# Nanobody replacements against a DUF952 domain-containing protein from Oscillatoriales

Target, a DUF952 domain-containing protein: MKAIPDIAFRLLQQALIKNFPKPSMEYIYHLASPAWFQAQKINSEYLPEQFSEDGFIHCCYPNQLLGVLSRYFQNTEHLMLLVIDRDKVSCDVVDENTHGGTELFPHIYGALPLAAVLRTYPLTRNEKGIFDLPE

Starting nanobody, numbered straight along the chain: QVQLVETGGGLVQAGGSLRLSCATSGFDFSGSLMGWYRQAPGKERELVASISSTGYTYYADSVKGRFTISRDNAKNTISLEMNSLKPDDTAVYYCNIIRPFGQSKRNWGQGTQVTVSS

Predicted starting complex, target first:
């Protein structure tokens, strides 16, 4: 009986290690205008409205999402969160800093194939003014 | 105070070359992503090339293979070497900081005129 709990504990630890997200480089997030994203879906590829000015698509890793929302999207009521499989992006994805400091963000240097978008989540602020995030 | 000063423009015949320079001050240049832009008469300003703090470069399709962006962190400058110039390259050229998550660009300089004649 005691040996079974010890084995189960080790298997749980191994499952937690396996199920702990691999380095955040496997999935990346993009915050899109909902209307703009919907207008792009018929083209099989997505470019954000600001791509012509920046030359890349601004992304973040999951653990950066709250910081990005609070710092850069405070005045935005509606967003579409795109969950992107980095391995399905055909152009360069470069981890870099755009504005000093030490935090690096993934930038997609080209059009995003819609086949690389695993999920989309509409983000709307709740009654407390906080975005309801997916688990 | 952020300042961006473009120089090196001029009149050149088609097929010729020019080198633009952008002197910067008032921000953390070495940690910034920088871009060259151009605006032709009657058109919107468009990105021509960009260079990241680590030296990764991006070029618009219309200038690939003809233009080269570079940076000098010791002098806080970026440069644009323009070769094989075409009349369609005629525009005012500007440099600027590319801001996180699409924040609006500010502090545009006066730019430098490039005119390519046939």
């Amino acid at each position: 009986m005691k040996a079974i709990p010890d084995i189960a504990f080790r298997l749980l630890q191994q499952a937690l290690i396996k199920n702990f997200p691999k380095p955040s480089m496997e999935y990346i997030y993009h915050l899109a205008s909902p209307a703009w994203f919907q207008a792009q879906k018929i083209n099989s590829e997505y470019l954000p409205e600001q791509f012509s000015e920046d030359g890349f698509i601004h992304c973040c890793y999951p653990n950066q999402l709250l910081g990005v929302l609070s710092r850069y999207f405070q005045n935005t009521e509606h967003l579409m969160l795109l969950v992107i499989d980095r391995d399905k992006v055909s152009c360069d994805v470069v981890d870099e800093n755009t504005h000093g400091g030490t935090e690096l963000f993934p930038h997609i240097y080209g059009a995003l194939p819609l086949a690389a978008v695993l999920r989309t989540y509409p983000l709307t602020r709740n009654e407390k003014g906080i975005f309801d995030l997916p688990e | 105070q952020v300042q961006l000063v473009e120089t090196g423009g001029g009149l050149v015949q088609a097929g010729g070359s020019l080198r633009l320079s952008c002197a910067t001050s008032g921000f953390d240049f070495s940690g910034s992503l920088m871009g060259w832009y151009r605006q032709a008469p009657g058109k919107e300003r468009e990105l021509v090339a960009s260079i990241s703090s680590t030296g990764y470069t991006y070029y618009a399709d219309s200038v690939k293979g003809r233009f080269t962006i570079s940076r000098d962190n010791a002098k806080n400058t970026i440069s644009l070497e323009m070769n094989s110039l075409k009349p369609d390259d005629t525009a005012v050229y500007y440099c600027n900081i590319i801001r996180p998550f699409g924040q609006s660009k500010r502090n545009w300089g006066q730019g430098t005129q490039v005119t390519v004649s046939s």

Every structure and binding outcome below was computed; nothing was made or measured in a laboratory.

## 1. Y56N

The first step replaced Y56, in CDR2 of the binder. In the starting model its side chain hydrogen-bonded to the target's D92 and lay against V94 and Y109. The replacement kept a polar group but gave up the aromatic ring.

Predicted binding was greatly reduced, and the starting design remained the best design so far. The model gave no trustworthy placement for N56, so its contacts cannot be described. A likely reason is that the smaller asparagine could not cover V94 and Y109 as tyrosine had.

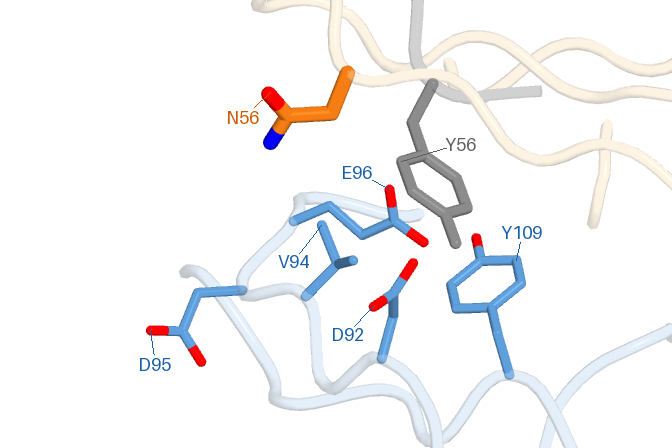
Close-up of Y56N, with the old side chain in gray, the new one in orange and target residues, including D92, V94 and Y109, in blue. Each close-up shows one of several predicted models, with close polar atoms joined by dashes; the discussion ignores those that don't recur across predictions.

## 2. F101E

F101 sits in CDR3. Its ring packed among the target's H58, C59, V68, Y72, F73 and F105, while its backbone hydrogen-bonded to H58. This step put a negatively charged glutamate there.

The replacement was predicted to be severely damaging and was dropped. No reliable position emerged for E101. The probable cause is charge: a carboxylate is poorly suited to surroundings this rich in aromatic and nonpolar side chains.

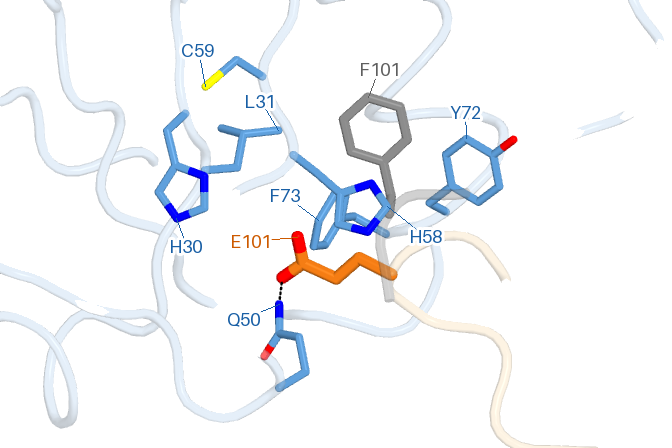
Close-up of F101E, with target residues including H58, C59, Y72 and F73.

## 3. Q103F

Further along CDR3, Q103 rested on the target's Y72. Phenylalanine replaced it, exchanging an amide for an aromatic ring.

The modelled interaction got weaker, so Q103 stayed. F103 lost Y72 and made only marginal contact with the target's Q50. Elsewhere there were gains: the binder's L47 formed a backbone-to-backbone hydrogen bond with the target's S52, and the binder's R99 formed a salt bridge with D54 and a backbone hydrogen bond to H58. These did not rescue the design, perhaps because the large hydrophobic ring had been left without a good nonpolar partner.

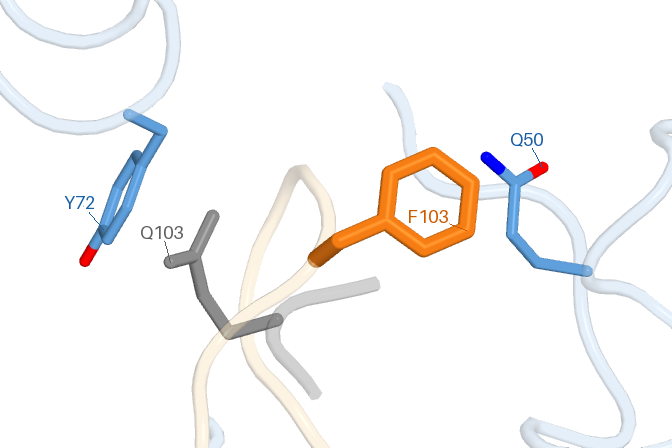
Close-up of Q103F, with the target's Q50 and Y72.

## 4. S52T

The binder's S52, in CDR2, hydrogen-bonded to the target's E96 and packed against it. Threonine keeps the hydroxyl group and adds a methyl.

Computed binding went down sharply, and S52 was retained. T52 had no dependable placement, so the contacts do not explain why so small a change cost so much. Since the hydroxyl was still present, the extra bulk is the likelier culprit.

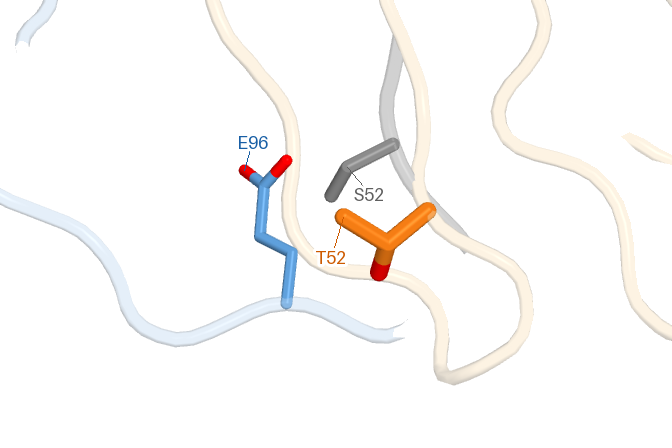
Close-up of S52T, with the target's E96.

## 5. Y58H

Y58, also in CDR2, lay against the target's G55 and Y109. Histidine replaced it, with a smaller and more polar ring.

Predicted affinity was lower, and tyrosine was kept. H58 of the binder still packed on Y109 but no longer reached G55. The backbone-to-backbone hydrogen bond between the binder's G31 and the target's G100 also disappeared. The smaller ring probably covered less of the target surface.

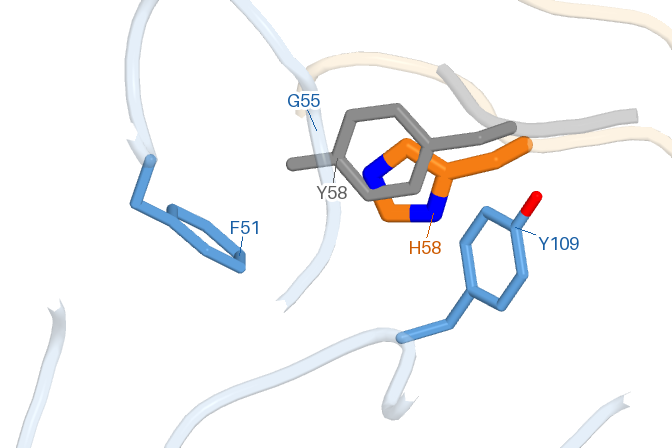
Close-up of Y58H, with the target's F51, G55 and Y109.

## 6. G102S

G102, in CDR3, contributed a backbone hydrogen bond to the target's H58. Serine gave this position a side chain, small and polar, where there had been none.

This was predicted to be highly damaging, so the best design so far was still the starting one. The model could not place S102 with confidence. One plausible reading is that there was little room for even a small side chain here.

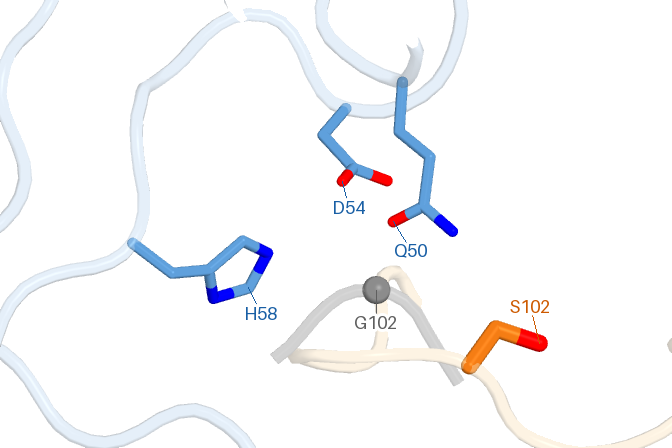
Close-up of G102S, with the target's Q50, D54 and H58.

## 7. P100N

P100, in CDR3, packed against the target's Y72, T98 and H99. Asparagine replaced this nonpolar residue with a side chain able to hydrogen-bond.

Predicted binding was improved, and P100N was carried forward into the best design so far. N100 hydrogen-bonded to Y72 and packed on it, though it gave up T98 and H99. Around it, the binder's I97 packed on H99, R99 formed a salt bridge with D54, and L47 gained a backbone-to-backbone hydrogen bond with the target's S52. The binder's S52 lost its hydrogen bond to E96. The new polar contact with Y72, which proline's side chain cannot make, probably helped.

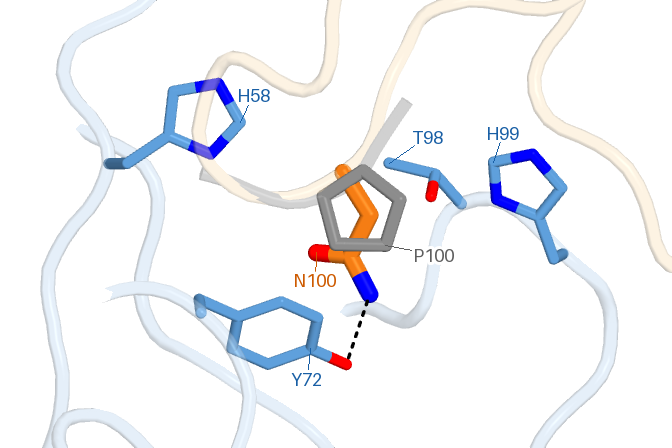
Close-up of P100N, with the target's H58, Y72, T98 and H99.

## 8. L33N

With N100 in place, attention moved to CDR1. L33 packed on the target's F56 and T98 and shared a backbone-to-backbone hydrogen bond with T98. Asparagine substituted a polar side chain for this greasy one.

The modelled interaction became much weaker, and L33 was kept. N33 hydrogen-bonded to E96 and still touched T98, and N100 gained a backbone hydrogen bond to H99. But the contact with F56 and the backbone bond to T98 were both gone. Losing that backbone bond may have cost more than the new polar contacts returned.

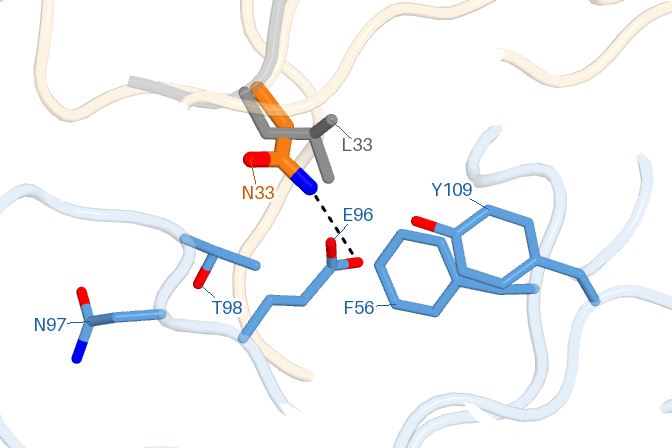
Close-up of L33N, with target residues including F56, E96 and T98.

## 9. S52Y

This step returned to the binder's S52, which now made only slight contact with the target's E96. Tyrosine brought a large aromatic ring to the site.

Predicted affinity was far lower, and serine stayed. Y52 had no credible placement. As with threonine, added size is the simplest explanation: the space beside S52 seems tight.

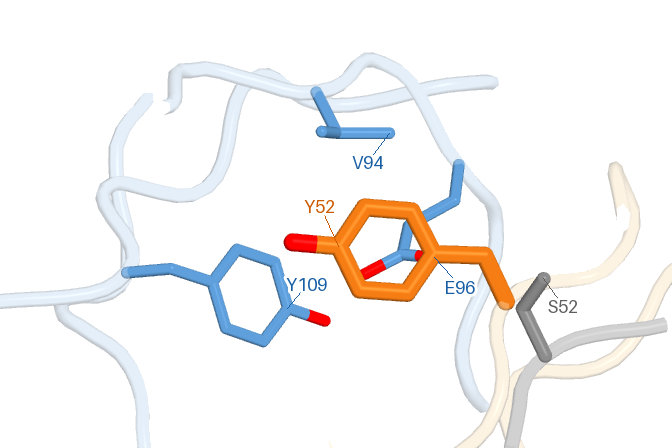
Close-up of S52Y, with the target's V94, E96 and Y109.

## 10. S32Y

S32, in CDR1, lay near the target's T98, H99 and G100 but made little real contact with them. Tyrosine offered a much larger, aromatic surface.

The replacement was predicted to be advantageous, and S32Y joined P100N in the best design so far. Y32 packed on H99. Elsewhere, L47 of the binder now packed on E53 and D54, and Y58 on F51. The ring probably helped by covering H99, which serine was too small to do.

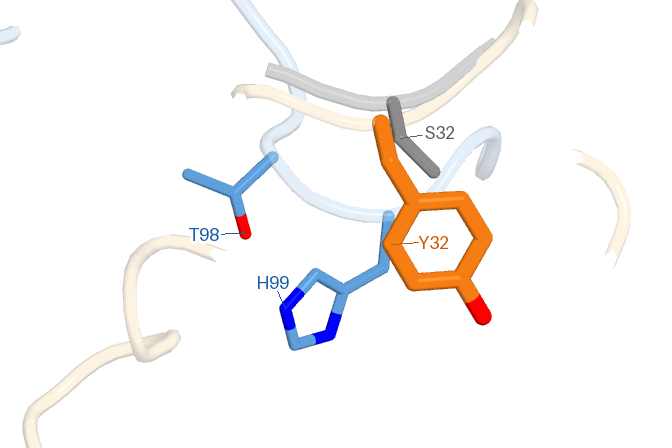
Close-up of S32Y, with the target's T98 and H99.

## 11. N100P

Here N100, which hydrogen-bonded to the target's Y72 and packed on it, was changed back to the original proline, now alongside Y32.

Computed binding went down, so N100 remained. P100 packed on both Y72 and H99 but had no hydrogen bond to Y72. Also missing were the binder's R99 salt bridge with D54, the I98 backbone hydrogen bond to H99, and the packing of Y58 on F51. The lost polar contact with Y72 fits the result, although the other losses may have contributed.

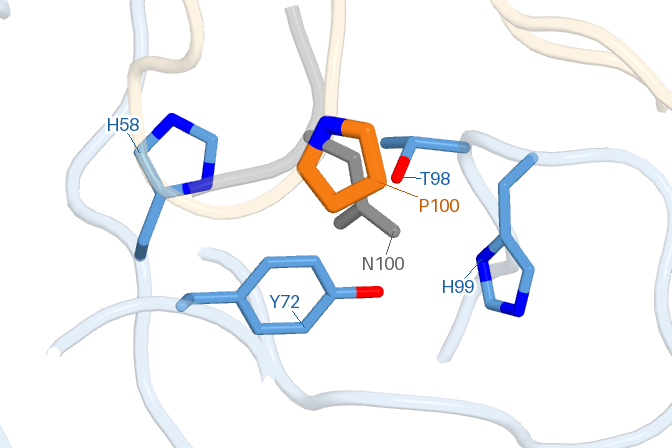
Close-up of N100P beside Y32, with the target's H58, Y72, T98 and H99.

## 12. F101L

F101 still filled the space among the target's H58, V68, Y72, F73 and F105, with its backbone hydrogen-bonded to H58. Leucine is also hydrophobic, but smaller and not aromatic.

Predicted binding was essentially unchanged, and the best design so far kept phenylalanine. L101 packed on H58, Y72 and F73, losing V68, F105 and the backbone bond. R99 of the binder gained packing on D54, while L47 lost its own contact there and N100 its hydrogen bond to Y72. The contacts alone would suggest a penalty; leucine's hydrophobic character may explain why it was tolerated.

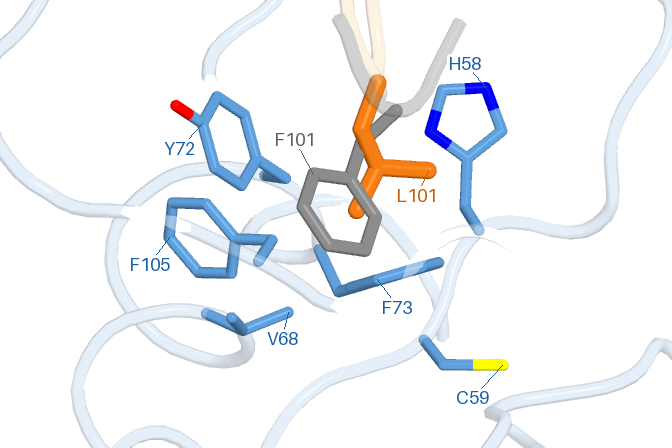
Close-up of F101L, with target residues including H58, V68, Y72 and F105.

## 13. Y32T

Y32 packed on the target's H99. Threonine replaced it with a short, non-aromatic side chain.

The modelled interaction got weaker, and Y32 was retained. T32 made only faint contact with T98 and H99. The binder's L47 lost its packing on E53 and D54, and Y58 lost F51. The small side chain probably could not cover H99 as the ring had.

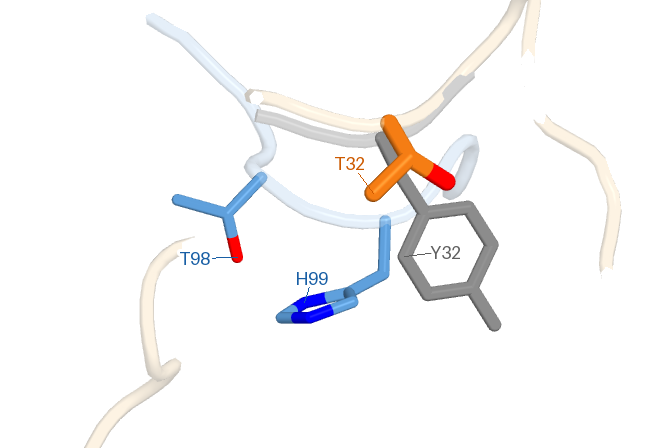
Close-up of Y32T, with the target's T98 and H99.

## 14. L33T

L33 still packed on the target's F56 and T98 and held the backbone-to-backbone hydrogen bond with T98. Threonine is shorter and carries a hydroxyl.

Predicted affinity was higher, and L33T was carried forward with P100N and S32Y. T33 kept the backbone bond and its packing on T98 but let go of F56, while N100 now also packed on H99. These contacts only partly account for the gain. A smaller, mildly polar residue may suit this spot provided the backbone bond to T98 survives.

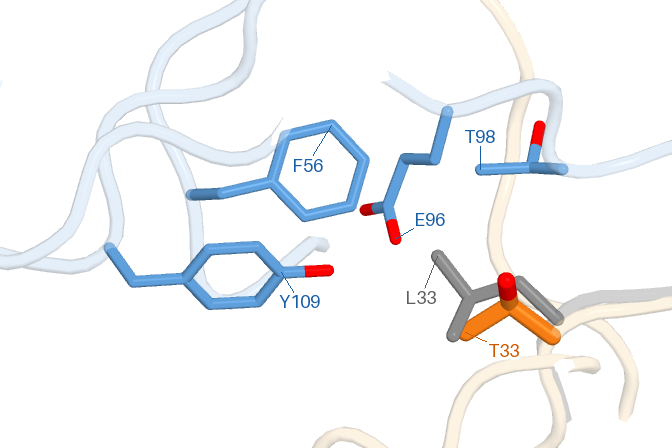
Close-up of L33T, with the target's F56, E96, T98 and Y109.

## 15. N100P

Proline was tried once more at position 100, this time beside T33. N100 was hydrogen-bonded to the target's Y72 and packed on Y72 and H99.

Predicted binding was reduced, and asparagine stayed. P100 kept both packing contacts but not the hydrogen bond. The binder's R99 also lost its packing on E53 and its salt bridge with D54, and S104 its hydrogen bond to H99. With the packing preserved, the missing polar contacts are the likelier reason.

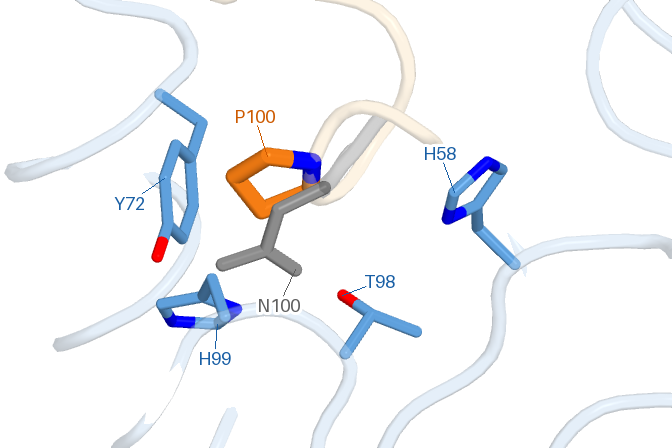
Close-up of N100P beside T33, with the target's H58, Y72, T98 and H99.

## 16. T33K

T33 packed on the target's T98 and shared its backbone-to-backbone hydrogen bond. Lysine brought a long, positively charged side chain close to the acidic E96.

The replacement was predicted to be strongly damaging, and T33 was kept. Yet K33 formed a salt bridge with E96, hydrogen-bonded to Y109, packed on F56 and T98, and kept the backbone bond. N100 gained a hydrogen bond to H99, G102 a backbone hydrogen bond to H58, and K105 a salt bridge with D54. Against this, I98 lost D54, and R99 lost its packing and salt bridge with E53. The contacts do not explain so large a drop; the cost of stripping water from lysine's charge is one possibility.

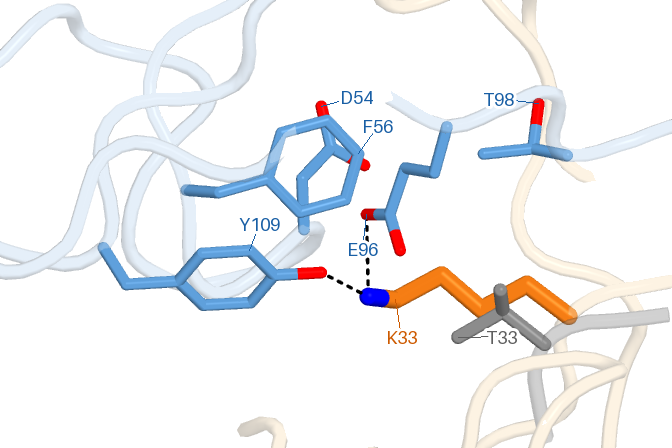
Close-up of T33K, with target residues including F56, E96, T98 and Y109.

## 17. N100S

N100 again held its hydrogen bond to the target's Y72 and packed on Y72 and H99. Serine is polar too, but shorter.

Computed binding went down, leaving asparagine in place. S100 touched H99 but lost both kinds of contact with Y72, probably because its side chain was too short.

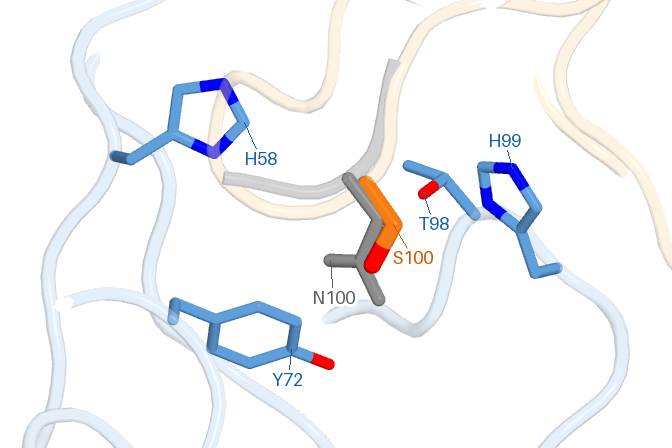
Close-up of N100S, with the target's H58, Y72, T98 and H99.

## Final design and what this target wants

The best design overall carried S32Y, L33T and P100N, and its predicted binding was far better than that of the starting nanobody.

Final nanobody: QVQLVETGGGLVQAGGSLRLSCATSGFDFSGYTMGWYRQAPGKERELVASISSTGYTYYADSVKGRFTISRDNAKNTISLEMNSLKPDDTAVYYCNIIRNFGQSKRNWGQGTQVTVSS

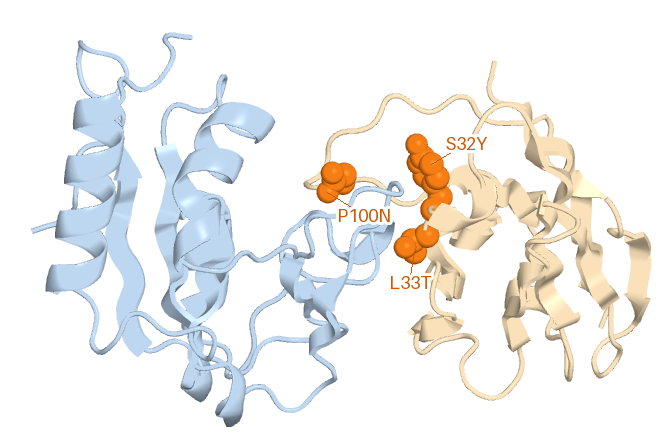
The whole final complex, with the target in pale blue, the binder in pale orange and the side chains that differ from the start as orange spheres.

The predictions favor a binder that sets a hydrophobic CDR3 residue among the target's H58, V68, Y72 and F105. At position 101, phenylalanine and leucine scored alike, while glutamate was strongly disfavored. Beside it, position 100 favors asparagine, which can hydrogen-bond to Y72; proline and serine both did worse. Glycine is preferred at 102 over serine, and glutamine at 103 over phenylalanine.

In CDR1, an aromatic tyrosine at 32 suits H99 better than serine or threonine. Position 33 favors threonine over leucine, with asparagine and lysine much worse. Keeping the backbone bond to T98 looks useful there but is not enough, since lysine kept it too.

In CDR2, tyrosines at 56 and 58 appear to matter for covering the surface around V94, G55 and Y109; the smaller asparagine and histidine tested there did worse. Position 52 should stay small, as both larger residues were strongly disfavored.

The binder's R99 faces the acidic E53 and D54, where a positive charge makes sense, but it was never replaced, so its value is untested. Finally, extra contacts are no guarantee: lysine at 33 gained several and still fared much worse.